# Tuning a helical minibinder against ribosomal protein bL21

The target was large ribosomal subunit protein bL21 from a Candidatus Dojkabacteria bacterium, or possibly one domain of it.

Target sequence: MAKVAVIKINSAQYIVEEGKTYEVPKFSAEVGSRFEVPEVLALDIDGKYEVGTPLLNDRKVVLEILEQSKGEKVIQRIYKAKSRYRRIRGHRKQVTKFRVVSIA

Starting binder, 74 residues: ESPDEVMLRLFRELLEAMGEFRRSKPSKKNKRIYMKKRRRLRRLFKKYPEASENKRETVQALLLLFYHMIERAQ

This is the structural model for those sequences.
């Protein structure tokens, strides 16, 4: 039986499953920390679903923050060479990687 | 019918469809039927971007949950 939630981070909704890993556009959190999602919109636990209007304030989704990417070093390369413009357009995007620890 | 009234109707229709799906036996045919119903409701949802944000967020969350419910059914 899976535990599933619809969560909101930075104005975007994501559907996540307990125990799975995801990458989303970067949000503020310390790597290695447990992060309690501030906005939970819906959940489905063992076939019983619950939906907020729009938030479920009494429910908790906890993430473990695995990785934060940083892209600021790429800016200095723009000043020096044409080939660096192409690498900058294909450079790593800023993402937060996390694992869903619990949905309750 | 106002945009917010459409959101309330979509909310009710999605809850009803989710309950119907849960009471049915999962099969490839059933999954296809309910995914088609979900797609029709999602199309209507998209026609009303001017509805209140709270109501739109609730309907959007239900659309995501219903999709996942159909996909996972065994």
């Amino acid at each position: 039986m899976a535990k599933v939630a619809v969560i909101k981070i930075n104005s975007a909704q994501y559907i996540v499953e307990e125990g799975k890993t995801y990458e989303v556009p970067k949000f503020s959190a310390e790597v290695g920390s447990r992060f309690e999602v501030p906005e939970v919109l819906a959940l489905d636990i063992d076939g019983k679903y619950e939906v907020g209007t729009p938030l479920l304030n009494d429910r908790k989704v906890v993430l473990e923050i695995l990785e934060q990417s940083k892209g600021e070093k790429v800016i200095q390369r723009i000043y020096k060479a044409k080939s660096r413009y192409r690498r900058i357009r294909g450079h790593r995007k800023q993402v937060t990687k996390f694992r869903v620890v619990s949905i309750a | 019918e106002s945009p917010d009234e459409v959101m309330l109707r979509l909310f009710r229709e999605l809850l009803e469809a989710m309950g119907e799906f849960r009471r049915s036996k999962p099969s490839k045919k059933n999954k296809r039927i309910y995914m088609k119903k979900r797609r029709r409701l999602r199309r209507l949802f998209k026609k009303y971007p001017e509805a209140s944000e709270n109501k739109r967020e609730t309907v959007q969350a239900l659309l995501l949950l219903f999709y996942h419910m159909i996909e996972r059914a065994q």

The site lay mostly on the target's strands. It offered hydrophobic side chains (Val4, Val6, Ile15, Leu41, Tyr49 and Val51), polar and charged ones (Lys8, Gln13, Glu17 and Asp44), and loops containing Gly47, Gly52 and Pro54. The binder met it mainly with helix 3, with additional contacts from helix 1.

All structures and binding outcomes here were computed, and none was measured in an experiment. Each variant was made from the best design so far and compared with it.

## 1. L64F

L64F, in helix 3, was predicted to bind worse. Leucine had rested against the target's Val6 and Gln13, and phenylalanine touched the same pair, so the larger ring found no new partner. The binder's Arg72 also ended up near the target's Lys20, a meeting of like charges, though its part in the result was unclear.

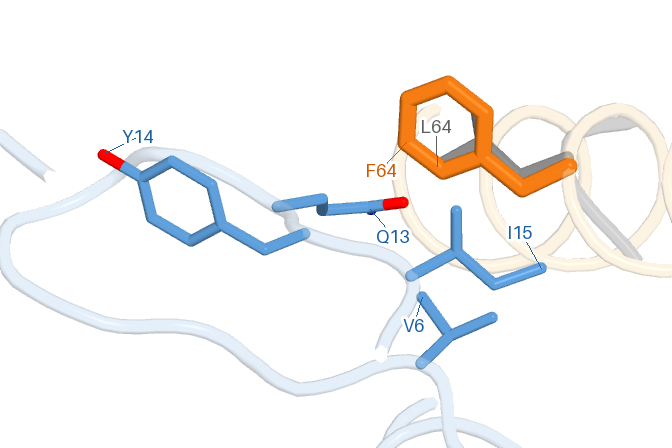
L64F near the target's Val6, Gln13, Tyr14 and Ile15, with the old side chain in gray, the new one in orange and target residues in blue. In every panel, a dashed line is a polar contact in that particular model; a bond that most other predictions lack is treated as absent in the text.

## 2. R22H

The helix 1 mutation R22H ranked far lower. Arginine had formed a salt bridge with the target's Asp44, lain against Gly47 and hydrogen-bonded to its backbone. Histidine, shorter and mostly neutral, is a poor substitute for those interactions. The variant could not be placed reliably on the target, so the cause remained uncertain.

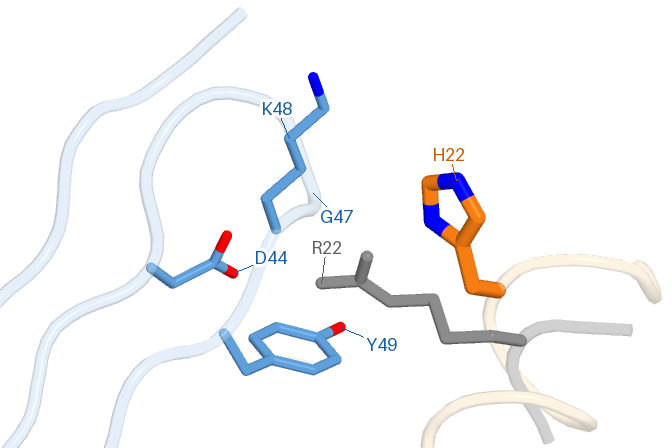
R22H beside the target's Asp44, Gly47, Lys48 and Tyr49.

## 3. R22P

R22P was predicted to be harmless, ranking about level with the starting design. Proline made no consistent contact with the target, but the binder's neighboring Arg23 took over the salt bridge to the target's Asp44 and both interactions with Gly47. That handover probably covered the loss, although the contacts did not explain why the histidine variant had no such rescue. Arg22 was kept.

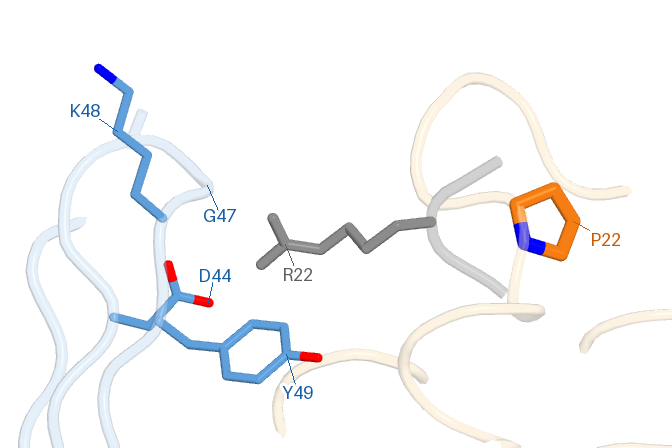
R22P with the target's Asp44, Gly47, Lys48 and Tyr49.

## 4. E57Y

With E57Y in helix 3, the design ranked lower. Glutamate had made a salt bridge with the target's Lys8 and a backbone hydrogen bond to Gln13. Tyrosine lay against both and hydrogen-bonded to Lys8, but offered no opposite charge, a plausible cost.

Other contacts shifted too. The binder's Leu15 reached the target's Tyr49, and its Leu65 reached the target's Val6 and Ala42. Meanwhile, the binder's Ala61 lost its hydrogen bond to the target's Gln13, and its Met69 left Tyr49.

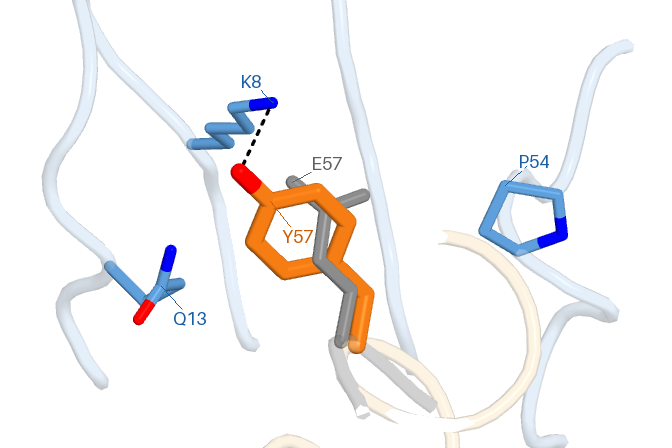
E57Y among the target's Lys8, Gln13 and Pro54.

## 5. R22E

R22E was predicted to be harmful. Glutamate touched the target's Tyr49 but kept none of arginine's interactions with Asp44 and Gly47, and the binder's Arg23 did not step in. Leaving the target's acidic Asp44 without a positive partner probably hurt. The binder's Arg72 again drew close to the target's Lys20.

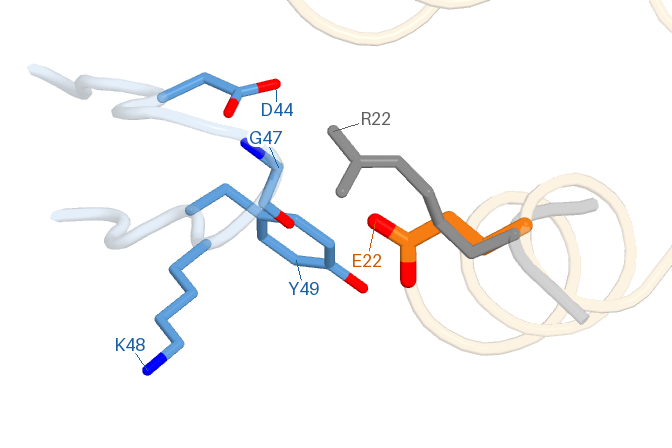
R22E near the target's Asp44, Gly47, Lys48 and Tyr49.

## 6. H68E

H68E, late in helix 3, was predicted to bind worse. Histidine had touched the target's Val4, Ile15 and Glu17 and hydrogen-bonded to Glu17. Glutamate stayed against the two hydrophobic residues but replaced that bond with a close approach of negative charges, the likely source of the penalty.

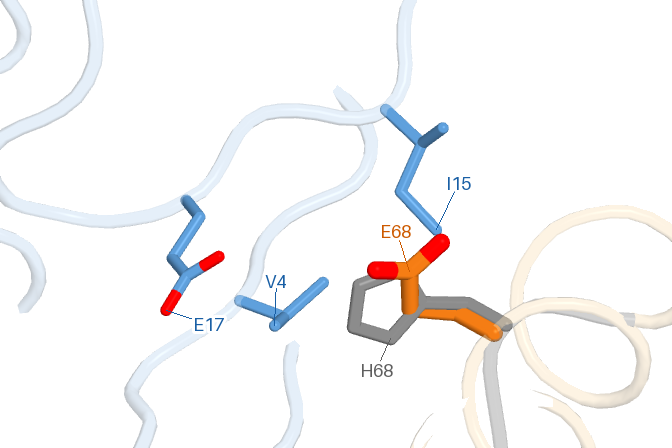
H68E facing the target's Val4, Ile15 and Glu17.

## 7. A61V

A61V ranked much lower. In the middle of helix 3, alanine had nestled against the target's Val6 and Leu41 while its backbone hydrogen-bonded to Gln13. No dependable complex was predicted with valine, suggesting that two extra methyl groups were too much where the helix ran so close to the target.

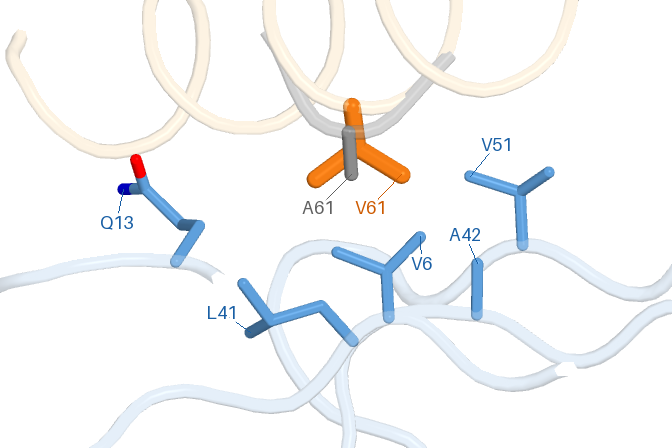
A61V amid the target's Val6, Gln13, Leu41, Ala42 and Val51.

## 8. M18F

The helix 1 mutation M18F was predicted to be very harmful. Methionine had leaned on the ring of the target's Tyr49, whereas the phenylalanine variant had no trustworthy placement. Two aromatic rings can pair well, but a rigid ring may have been unable to follow the path of methionine's flexible chain.

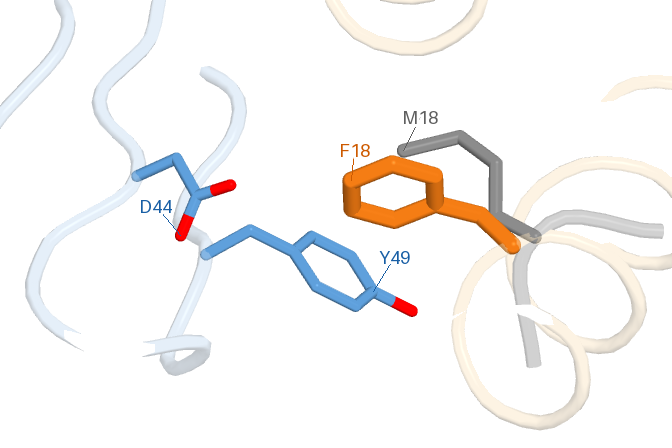
M18F by the target's Asp44 and Tyr49.

## 9. T58Y

Predicted binding was far worse with T58Y. From helix 3, threonine had hydrogen-bonded to the backbone of the target's Gly52, and with tyrosine the binding arrangement became uncertain. Both residues carry a hydroxyl, but tyrosine holds it much farther out, probably too far for a loop this close.

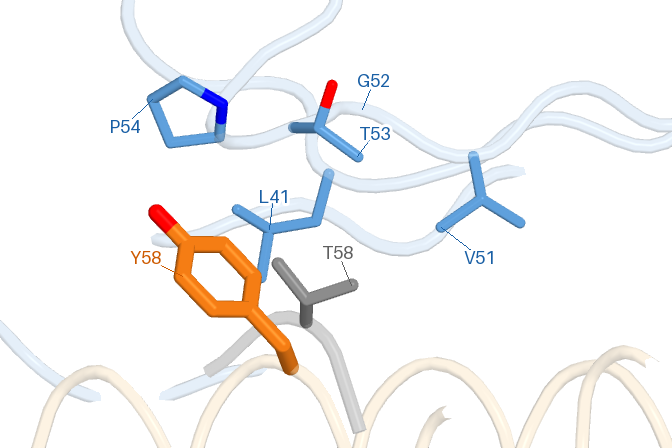
T58Y alongside the target's Leu41, Val51, Gly52, Thr53 and Pro54.

## 10. L65V

L65V, also in helix 3, ranked far lower. Leucine had been in contact with the target's Tyr49, and the valine variant gave no convincing complex. Valine is hydrophobic too, but it is shorter and less comfortable in a helix, and either property could have disturbed the fit.

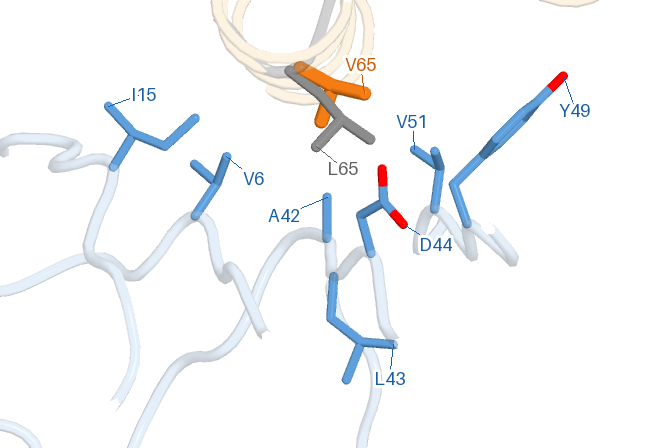
L65V laid onto the earlier design's pose, near the target's Val6, Ile15, Ala42, Asp44 and Tyr49.

## 11. M18V

M18V was predicted to bind much worse. Valine may have been too short to reproduce methionine's contact with the target's Tyr49, though there was no reliable structure to check. Together with M18F, this suggested that the position needed length and flexibility as well as hydrophobic character.

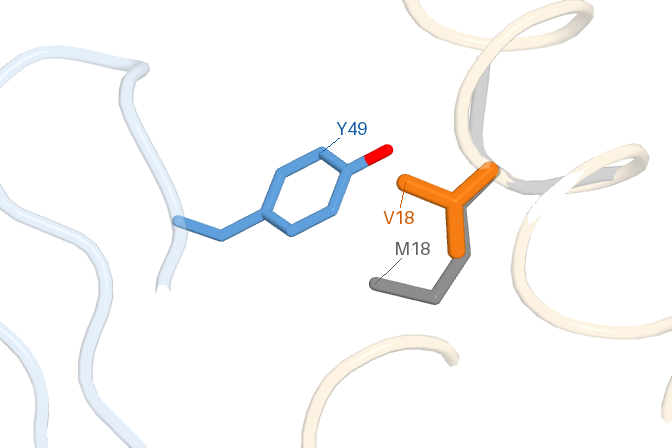
M18V laid onto the earlier design's pose, with the target's Tyr49.

## 12. N54D

N54D, near the start of helix 3, was predicted to be helpful and became the best design so far. Asparagine and aspartate both rested on the target's Pro54, so the contacts did not explain the gain. Aspartate often stabilizes a helix's first turn, which may have contributed. The following variants all carried Asp54.

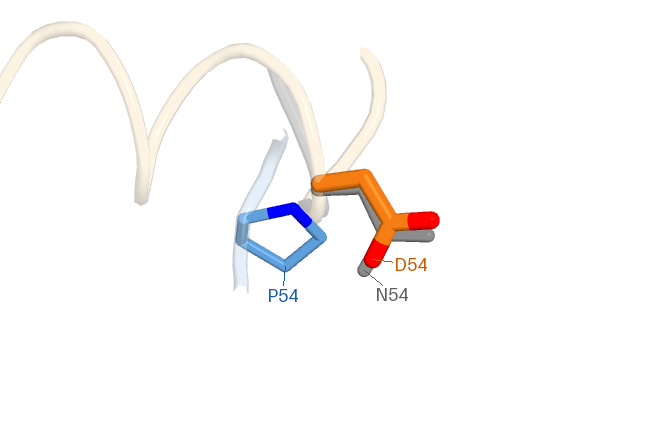
N54D next to the target's Pro54.

## 13. L65R

L65R ranked far below the best design so far. Leucine's contact with the target's Tyr49 gave way to a complex that could not be predicted with confidence. Arginine has ample length but brings a charge into largely hydrophobic surroundings. With the valine result, this pointed to a need for both leucine's shape and its nonpolar character.

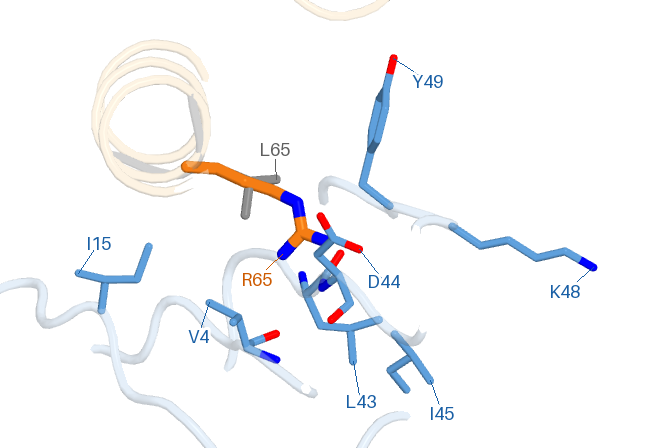
L65R laid onto the earlier design's pose, near the target's Val4, Ile15, Leu43, Asp44 and Tyr49.

## 14. A61F

A61F was predicted to be severely harmful. Like valine, phenylalanine left the binder without a credible position on the target. The space that alanine occupied against the target's Val6 and Leu41 was probably much too small for a ring.

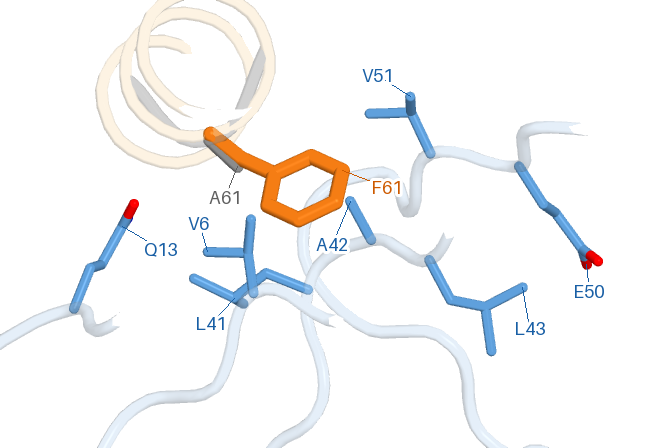
A61F laid onto the earlier design's pose, among the target's Val6, Gln13, Leu41, Ala42 and Val51.

## 15. R72K

R72K, at the end of helix 3, left the ranking essentially unchanged. In the best design so far, arginine formed a salt bridge with the target's Glu17 while sitting near the positive Lys20. Lysine did the same, so either basic side chain appeared to serve. Arg72 stayed.

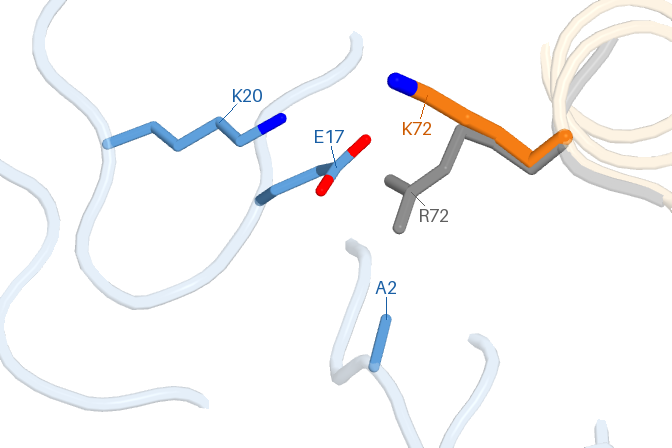
R72K with the target's Ala2, Glu17 and Lys20.

## 16. H68Y

H68Y was predicted to bind better and was carried forward. In the Asp54 design, histidine touched the target's Val4 and Ile15 but no longer hydrogen-bonded to Glu17. Tyrosine kept the hydrophobic contacts and made that bond. A ring tipped with a hydrogen-bond donor seemed well suited to this mixed patch, where glutamate had brought a repelling charge.

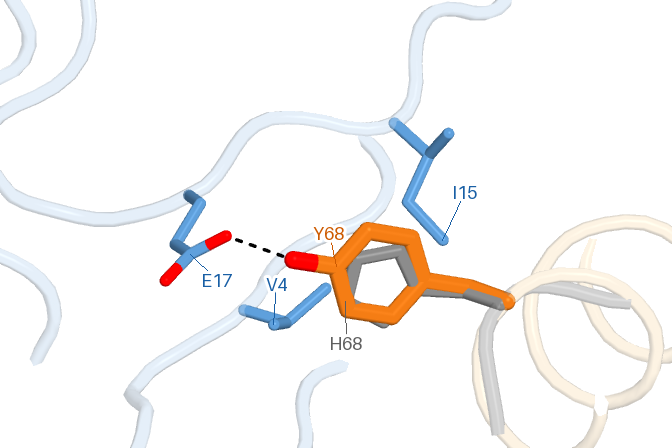
H68Y facing the target's Val4, Ile15 and Glu17.

## 17. F11R

F11R, in helix 1, ranked far higher and joined N54D and H68Y in the best design so far. Phenylalanine had only grazed the target's Val51, and arginine merely brushed Val51 and Thr53, so direct contacts hardly accounted for the gain.

The clearer changes surrounded the target's Tyr49. The binder's Leu15 settled against it and the backbone of the binder's Gly19 hydrogen-bonded to it, while Leu65 lost touch with it. Helix 1 may have become better seated, although the Leu15 contact had also appeared in the lower-ranking E57Y variant.

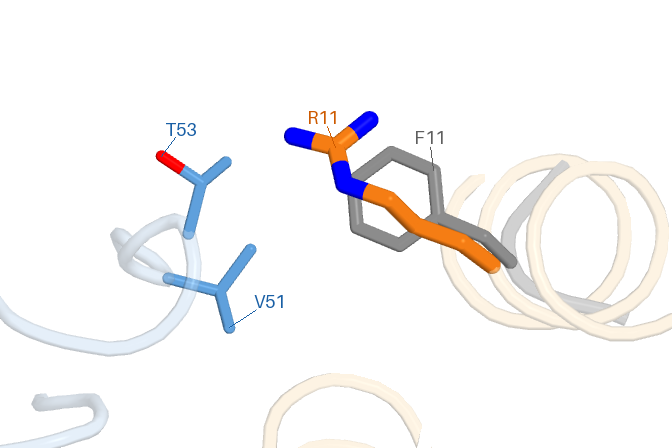
F11R near the target's Val51 and Thr53.

## 18. A61T

With A61T, the design was predicted to bind far worse. Threonine still touched the target's Val6 and Leu41, but alanine's backbone hydrogen bond to Gln13 was gone. The binder's Glu57 traded its own backbone bond to the target's Gln13 for a side-chain one and gained contacts with Leu41 and Pro54, while the binder's Leu64 came off the target's Val6. The extra bulk apparently nudged helix 3 out of place, consistent with the valine and phenylalanine results.

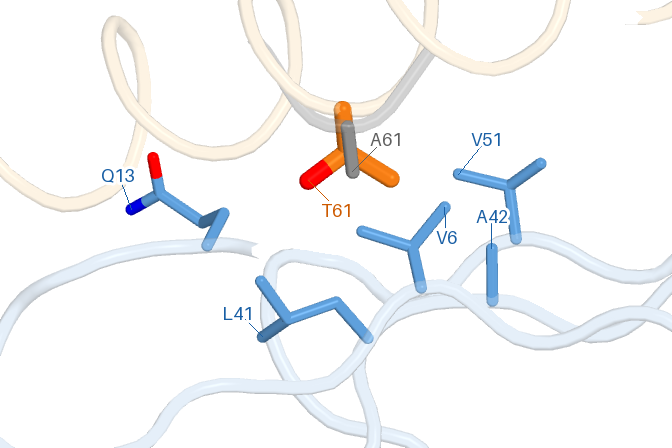
A61T amid the target's Val6, Gln13, Leu41, Ala42 and Val51.

## The final design and what this target wants

The best design overall combined F11R, N54D and H68Y. It ranked far above the start, and its interface was predicted with confidence.

Final binder: ESPDEVMLRLRRELLEAMGEFRRSKPSKKNKRIYMKKRRRLRRLFKKYPEASEDKRETVQALLLLFYYMIERAQ

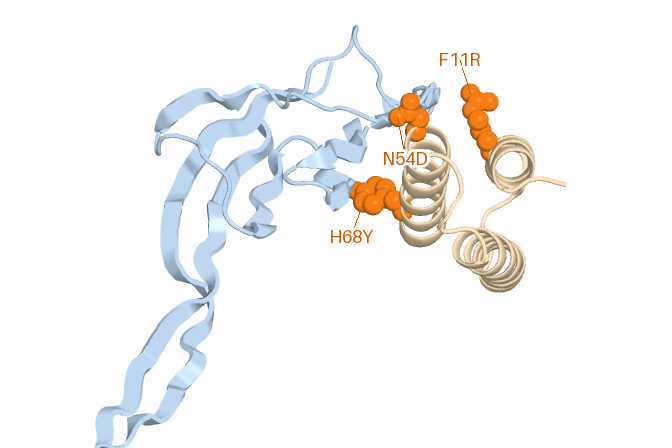
The whole final complex, with the target in pale blue, the binder in pale orange and side chains that differ from the start as orange spheres.

The predictions favored a closely seated helix 3, with alanine at binder position 61 against the target's Val6 and Leu41, and a compact threonine at 58 bonding to the Gly52 backbone. Leucine was preferred at 64 and 65, even though Leu65 no longer touched the target's Tyr49 in the final model. That tyrosine was a hub, met by the binder's Leu15, Met18, Gly19, Arg22 and Met69, with flexible methionine favored at 18.

Around this core, the predictions favored complementary polar groups: a binder arginine at 22 or 23 for the target's Asp44 and Gly47, glutamate at 57 for Lys8, and arginine or lysine at 72 for Glu17. Tyrosine at 68 both covered the target's Val4 and Ile15 and bonded to Glu17. Aspartate at 54 and arginine at 11 were also favored, for less certain reasons.

The changes to avoid, by these predictions, were extra bulk at binder positions 58, 61 and 64, a ring or a short branched side chain at 18, shortening or charging 65, histidine at 22, removing the charge at 57, and placing an acid opposite the target's Asp44 or Glu17.